Researcher: How does a nanobody grip a surface where acidic loops, which are costly to strip of water, sit among scattered nonpolar side chains? That is the problem at this site on a DUF35 domain-containing protein from Alphaproteobacteria.

The target sequence is: MTASPDRPGPPPTGPDQQFQAHVADGRLWLQTCQDCGSAIFMPRILCPHCHSLSLQWAPASGLGTVYTRSVLHRRPKPGDDRPTEHAIILVDLDEGPRIMSRLPDTPAADIRIGMRVRARIAGEDGARVVLFDPEESKT

The starting nanobody is: QLQLVESGGGLVQAGGSLRLSCTASGSADAMGWFRQGPGKEREFVAYILVSSGSTYYADSVKGRFTISRDNAKNTLYLQMNSLKSEDTAVYYCAARLRPGPFRTGVWGKGTRVTVSS

Predicted starting complex, target first:
């Protein structure tokens, strides 16, 4: 008599699923390496800088600076009133990681290299993404 | 050129407290503390982002250590409470000038902390 293999259990929670669970509170979360202190955005099991297995999640500041932008143009369609321009940006988070994202509520012409931005978590459970808005200058 | 000078190390009994200081001669993007215990590799303790004041801790020190910074004095602090023998190490102040790893930043010479039982 042998156990049936046709009902595998669920896989262990991986780094991507851990990210989704953390950001459900509406804050950006990053892994912090317990050995070298590096912040890591792309969820991992190993630190890409020192290869430590000791990574811990912490809430991030959400602050960053636009490193580059690229403006993409979409062909207009009848009845489609969405903007025909949108920007893809790279943001340098204050903690260190560089991430690709967008400022969906900011016209492409208003996005500048060096602009300060603040992260916003958008989307639905299990599929949340990191977007950005302009950070209010001065306080 | 940015320089970092640590102070405040010494001998303390287990359960005691110490405060480390690190004075910086110029601007930094982030500052932090690292430590190297006897026969161990250097490990992260805590860091602070200068612009936002956001703080990050190694799990081994969370709840016992507090990192802070006095902007006017350009001085970084590490308040160490409930010290354990495992906290015995040379503590290093580190600074980075832009976002990125601390390894390639500026480092102080270190200050020794010994926790006796």
């Amino acid at each position: 008599m042998t156990a049936s293999p046709d009902r595998p259990g669920p896989p262990p929670t991986g780094p991507d699923q851990q990210f989704q669970a953390h950001v459900a509170d509406g804050r950006l979360w990053l892994q912090t390496c317990q050995d070298c202190g590096s912040a890591i955005f792309m969820p991992r099991i190993l630190c890409p800088h020192c290869h430590s297995l000791s990574l811990q999640w912490a809430p991030a500041s959400g602050l960053g600076t636009v490193y580059t932008r690229s403006v993409l143009h979409r062909r207009p369609k009848p009845g489609d009133d969405r903007p025909t321009e949108h920007a893809i940006i790279l943001v340098d988070l204050d903690e260190g990681p560089r991430i690709m994202s967008r400022l969906p509520d900011t016209p492409a012409a208003d996005i500048r290299i060096g602009m300060r931005v603040r992260a916003r978590i958008a989307g639905e459970d299990g599929a949340r993404v990191v977007l950005f808005d302009p950070e209010e200058s001065k306080t | 050129q940015l320089q970092l000078v640590e102070s405040g190390g010494g001998l303390v009994q287990a359960g005691g407290s110490l405060r480390l200081s690190c004075t910086a001669s110029g601007s930094a993007d982030a500052m932090g503390w690292f430590r190297q215990g006897p026969g161990k590799e250097r490990e992260f303790v805590a860091y602070i982002l200068v612009s936002s004041g956001s703080t990050y801790y190694a799990d081994s020190v969370k709840g016992r250590f507090t990192i802070s910074r006095d902007n006017a004095k350009n001085t970084l602090y590490l308040q160490m409470n409930s010290l354990k023998s495992e906290d015995t190490a040379v503590y290093y102040c580190a600074a980075r000038l832009r976002p990125g790893p601390f390894r390639t930043g500026v480092w102080g010479k270190g200050t020794r902390v010994t926790v006796s039982s």

Modeller: Every structure and outcome here is a computed prediction, with no experimental test behind it. At the start, binder Phe44 lies against the target's loop around Asp35, while binder Leu49, Ser51, Tyr56 and Arg96 gather around target Asp94 and Glu95. Each step changes the template, meaning the best binder so far.

Researcher: Binder Leu49 rests against target Asp94 and Glu95. How would you characterise the effect of Leu49Ala?

Modeller: Predicted binding suffers badly, and no reliable pose emerges. Even acidic residues have carbon atoms to pack against, and alanine is probably too short to reach them.

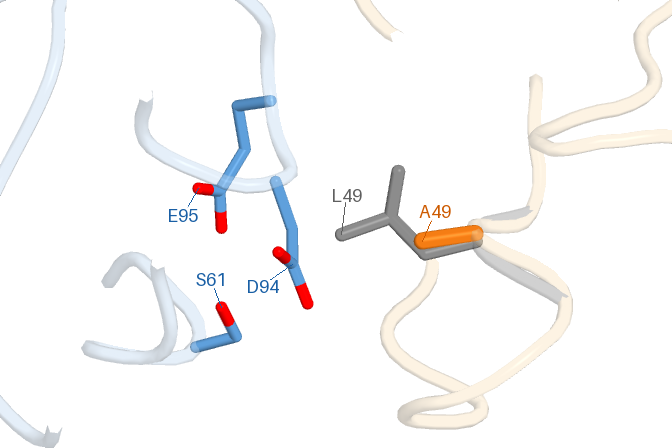
Leu49Ala laid onto the template's pose, with the old side chain gray, the new one orange, and target Ser61, Asp94 and Glu95 blue. Each close-up shows one of several predicted models, with close polar atoms joined by dashes; some don't hold up in repeat predictions, and the text doesn't count them.

Researcher: What would you anticipate from Ser52Thr with Pro99Glu? Binder Ser52 grazes target Ser61 and Leu63, and binder Pro99 grazes target Leu93, Asp94 and Gly96.

Modeller: A steep decline in predicted binding, without a dependable pose. Glutamate may be repelled by the acidic loop, but either change could be responsible.

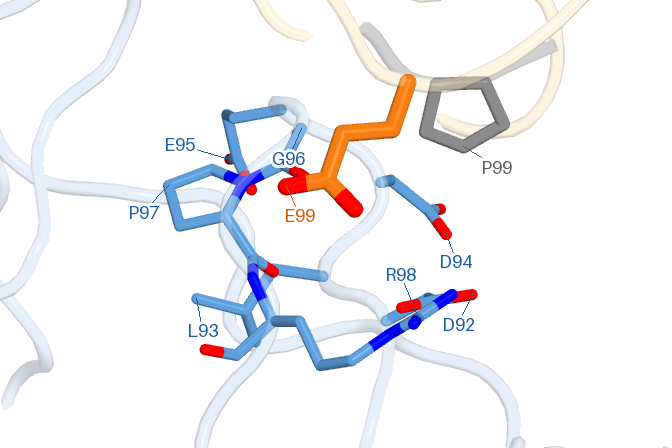
Pro99Glu laid onto the template's pose, beside target Asp92 through Arg98.

Researcher: Binder Asp29 just brushes target Asp94. With Asp29Asn, is binding predicted to drop?

Modeller: No, it is predicted to rise, and this becomes the template. Asn29 still only brushes target Asp94, while binder Pro99 now settles against target Leu93. Removing a negative charge while keeping the shape probably eases repulsion.

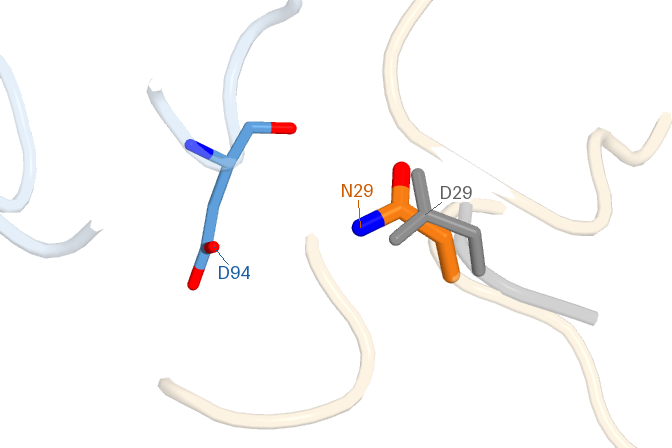
Asp29Asn beside target Asp94.

Researcher: Is a variant with Asn29Tyr and Tyr47Leu predicted to be the better binder? Asn29 lightly touches target Asp94, and Tyr47 skims target Gly37, Ala39 and Glu95.

Modeller: No, it is predicted to be far worse, with no convincing placement. A ring may fit poorly at binder position 29 or be missed at 47; this step cannot separate the two.

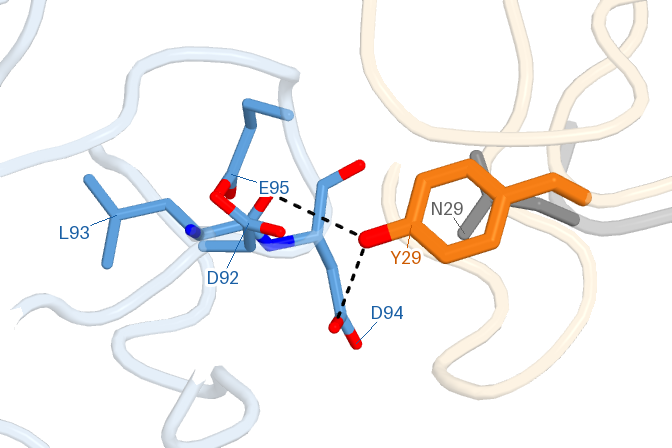
Asn29Tyr beside target Asp92 through Glu95.

Researcher: Binder Pro99 sits against target Leu93 and Gly96. If we make Pro99Met, do we lose affinity?

Modeller: Yes, predicted affinity falls sharply, and the pose becomes uncertain. A long, flexible side chain may not fit where the compact proline does.

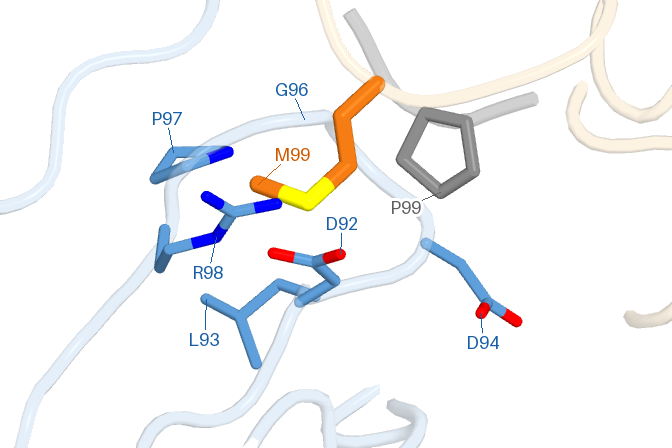
Pro99Met laid onto the template's pose, near target Leu93, Asp94 and Gly96.

Researcher: Next door, binder Gly100 makes only glancing contact with target Gly96. What is the effect of Gly100Asn?

Modeller: Modelled binding suffers greatly, leaving no trustworthy pose. So faint a contact does not explain that. Glycine may allow a bend in the binder's loop that other residues resist.

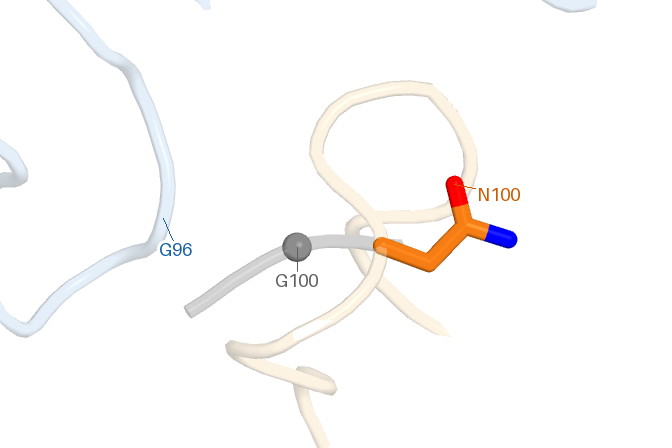
Gly100Asn beside target Gly96.

Researcher: What would you expect from Leu49Lys with Ser54Asn? Leu49 lies against target Asp94 and Glu95, and Ser54 just reaches target Ser61.

Modeller: A large predicted decline, with no settled pose. Lysine looks complementary to the acids, but its charge may not repay the loss of leucine's packing. Ser54Asn could also contribute.

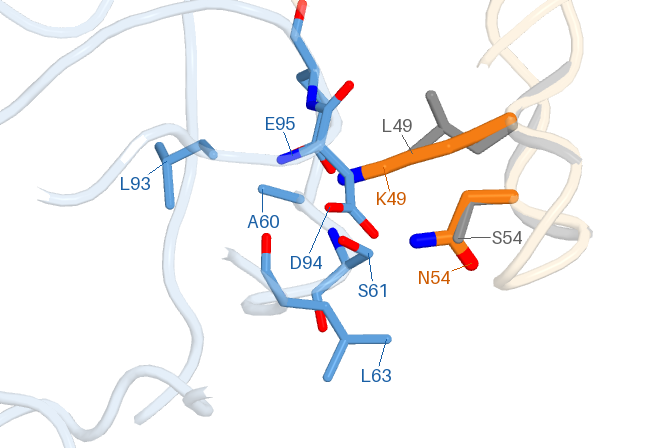
Leu49Lys and Ser54Asn laid onto the template's pose, near target Ser61, Asp94 and Glu95.

Researcher: Assume Pro99Leu replaces the proline resting on target Leu93 and Gly96. Is binding predicted to drop?

Modeller: Yes, it is predicted to drop steeply, and the binder cannot be placed reliably. As with methionine, extra nonpolar bulk seems unsuited to this spot.

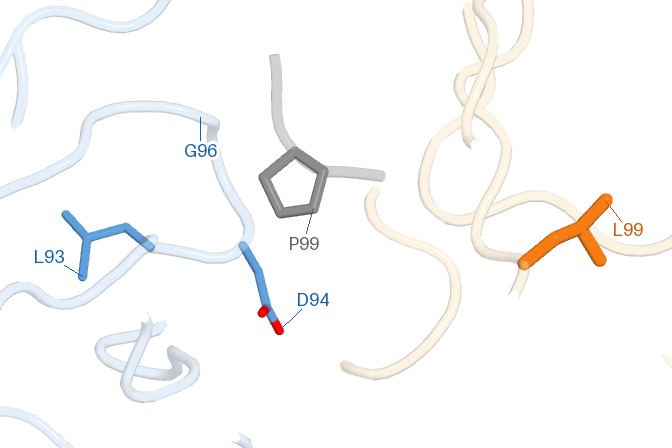
Pro99Leu laid onto the template's pose, beside target Leu93, Asp94 and Gly96.

Researcher: Does Tyr47Lys with Leu49Arg make a better binder? Tyr47 skims target Gly37, Ala39 and Glu95, while Leu49 presses on target Asp94 and Glu95.

Modeller: No, a much worse one is predicted, without a credible pose. Neither change is isolated, but simply adding positive charge near these acids appears to be no substitute for fit.

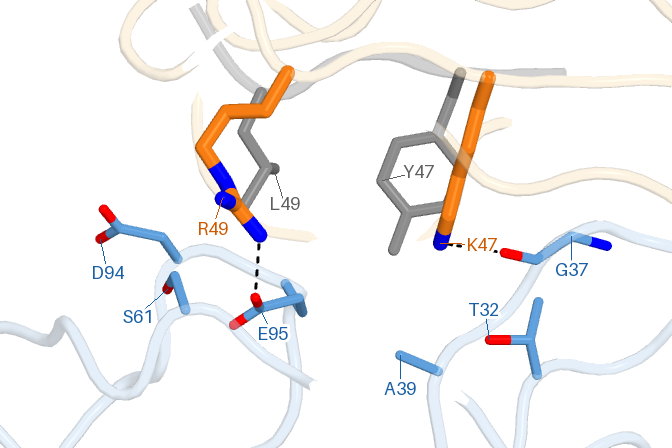
Leu49Arg and Tyr47Lys near target Gly37, Ala39, Asp94 and Glu95.

Researcher: Do we lose affinity with Pro99Gly and Gly105Ala together? Pro99 leans on target Leu93 and Gly96; Gly105 has no lasting target contact.

Modeller: Yes, computed affinity falls. Gly99 only grazes target Gly96 and Ala105 makes no steady contact, though binder Pro101 gains packing against target His49. Either change might alter the shape of the binder's loop.

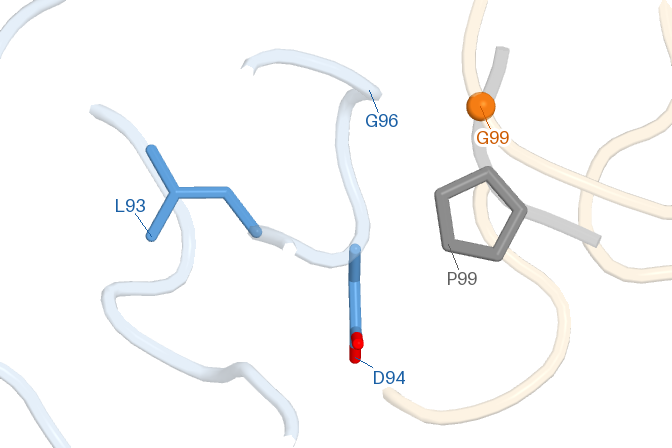
Pro99Gly beside target Leu93, Asp94 and Gly96.

Researcher: Characterise Leu49Ser, again replacing the leucine against target Asp94 and Glu95.

Modeller: Predicted binding suffers severely, and no pose is secure. Serine offers a hydrogen bond but, like alanine, has little reach, which suggests that leucine's nonpolar bulk matters.

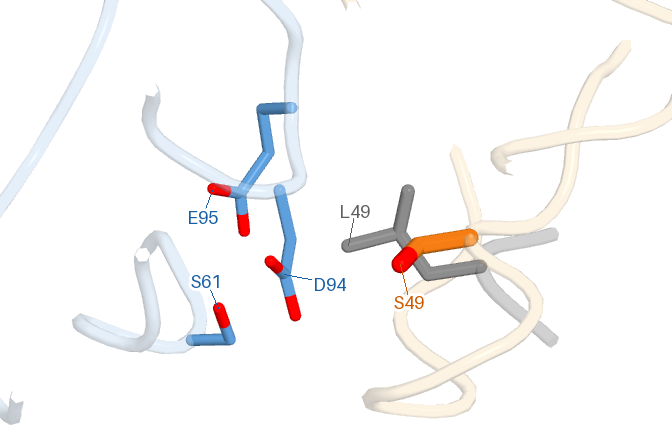
Leu49Ser beside target Ser61, Asp94 and Glu95.

Researcher: Binder Ser54 scarcely reaches target Ser61. What do you anticipate from Ser54Thr?

Modeller: An improvement in predicted binding, so Thr54 joins Asn29 in the template. It now packs against target Ser61. Threonine keeps the hydroxyl and adds a methyl group, which plausibly fills a small gap.

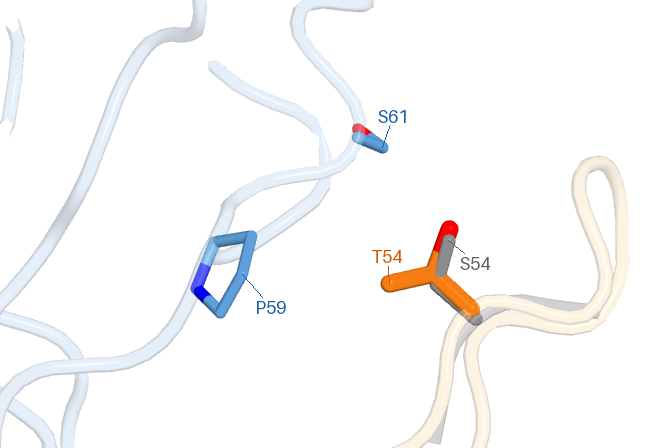
Ser54Thr beside target Pro59 and Ser61.

Researcher: Suppose Gly100Arg replaces the glycine that brushes target Gly96. Is binding predicted to drop?

Modeller: Yes, it is predicted to drop. Arginine finds no steady partner on the target. Given the asparagine result, the likelier cost is the loss of glycine's backbone freedom.

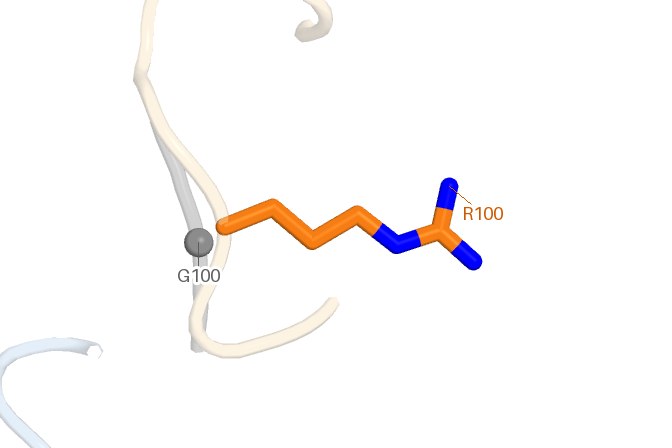
Gly100Arg, with no target residue close enough to be drawn.

Researcher: Binder Tyr56 packs against target Ala58 and Glu95, and hydrogen-bonds to target Glu95 and the backbone of target Pro59. Is Tyr56Phe predicted to bind better?

Modeller: No, it is predicted to bind worse. The ring keeps its packing, but the hydrogen bonds disappear, which points to the hydroxyl as a useful anchor.

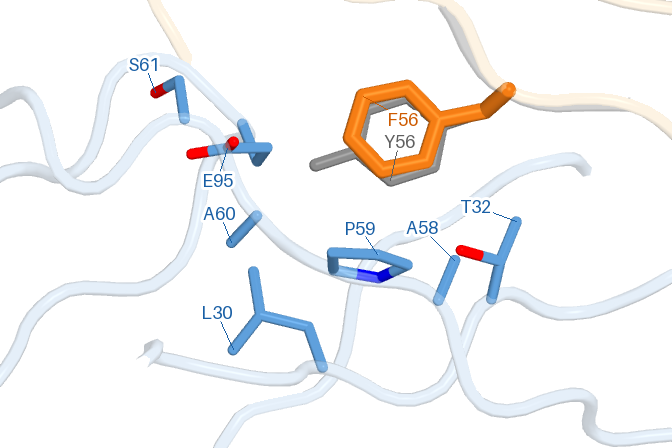
Tyr56Phe near target Ala58, Pro59, Ser61 and Glu95.

Researcher: Binder Arg96 hydrogen-bonds to the backbone of target Asp94 and Glu95. Does Arg96Ile cost affinity?

Modeller: Yes, predicted affinity falls. Isoleucine holds no lasting contact with the target, presumably because it lacks arginine's reach and side-chain hydrogen-bond donors.

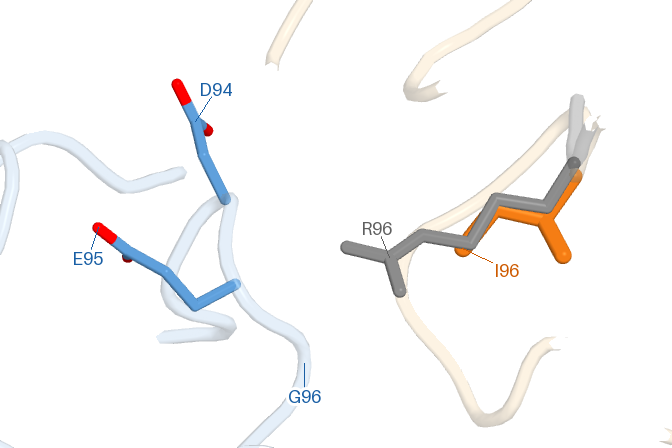
Arg96Ile beside target Asp94, Glu95 and Gly96.

Researcher: In the current template, Pro99 rests on target Asp94. What is the effect of Pro99Gly alone?

Modeller: Predicted binding is essentially unaltered, and the template keeps proline. Gly99 just brushes target Gly96, while binder Pro101 gains packing on target His49, perhaps in compensation. Small size thus seems more important here than rigidity. This also casts suspicion on Gly105Ala in the earlier pair, although the template differs.

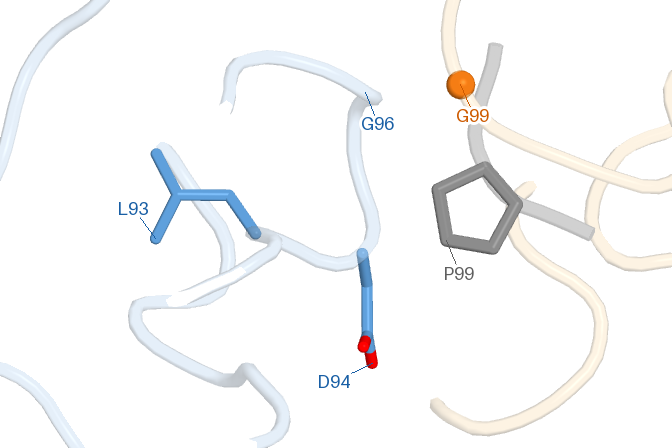
Pro99Gly beside target Leu93, Asp94 and Gly96.

Researcher: What would you expect from Asn29Gln with Ser51Tyr? Asn29 lightly touches target Asp94, and Ser51 hydrogen-bonds to that same residue.

Modeller: A predicted improvement, and both enter the template. Gln29 hydrogen-bonds to the backbone of target Asp94, while Tyr51 gives up serine's bond and packs against target Leu63. Longer reach and new nonpolar contact could each help, so neither change gets sole credit.

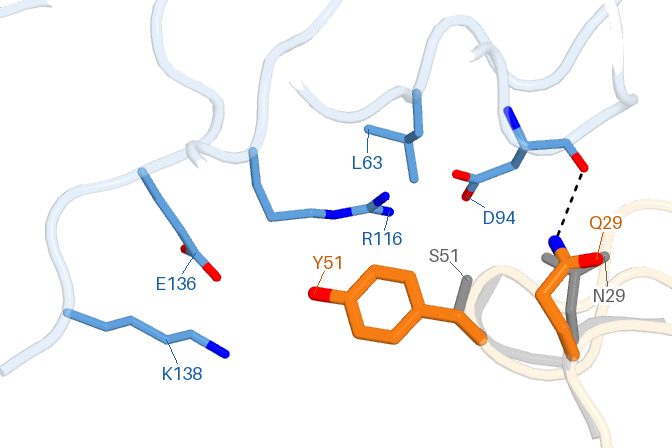
Ser51Tyr and Asn29Gln near target Leu63, Asp94 and Arg116.

Researcher: Binder Tyr47 skims target Gly37, Ala39 and Glu95. With Tyr47His, is binding predicted to drop?

Modeller: Yes, a drop is predicted, so tyrosine stays. His47 grazes only target Gly37. Binder Gln29 loses its hydrogen bond, and binder Pro99 shifts from target Asp94 to target Asp92 and Gly96. Despite its light contacts, the tyrosine may help position the wider interface.

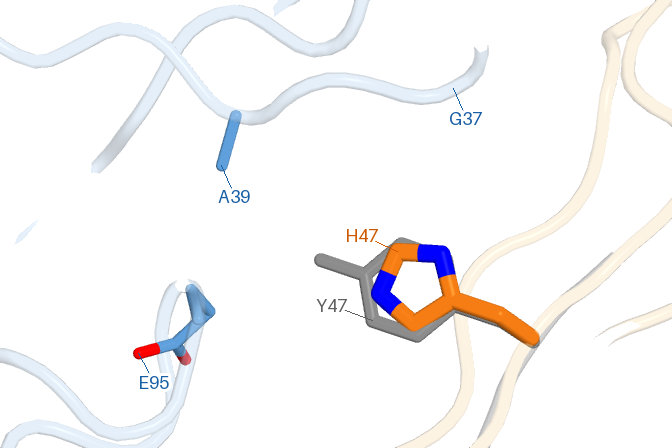
Tyr47His beside target Gly37, Ala39 and Glu95.

Researcher: Which design ranks best overall?

Modeller: The one carrying Asp29Gln, Ser51Tyr and Ser54Thr relative to the start. It is predicted to bind far better than the starting nanobody, and its interface is modelled with confidence.

Its sequence is: QLQLVESGGGLVQAGGSLRLSCTASGSAQAMGWFRQGPGKEREFVAYILVYSGTTYYADSVKGRFTISRDNAKNTLYLQMNSLKSEDTAVYYCAARLRPGPFRTGVWGKGTRVTVSS

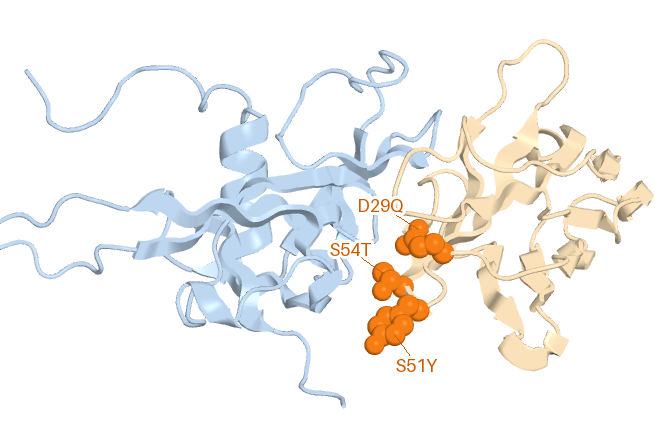
The final complex, with the target pale blue, the binder pale orange, and side chains that differ from the start as orange spheres.

Researcher: So what does this target want from a binder?

Modeller: Around target Asp94 and Glu95, the predictions favor close packing combined with well-placed hydrogen bonds. On the binder, that means leucine's nonpolar bulk at 49, tyrosine with its hydroxyl at 56, arginine reaching the target backbone from 96, and a neutral amide in place of an acid at 29. Binder Thr54 adds packing on target Ser61, and binder Tyr51, assessed only alongside Gln29, covers target Leu63. Binder Phe44 and Asp59 hold the region around target Gln34, though no step varies them.

The predictions also favor keeping the binder's Tyr47, its Gly100 and a compact residue at 99. They argue against shrinking Leu49, adding bulk at 99, or removing the hydrogen-bonding groups at 56 and 96. They give no support to adding positive charge merely because the site is acidic: every variant with a new lysine or arginine is predicted to bind worse.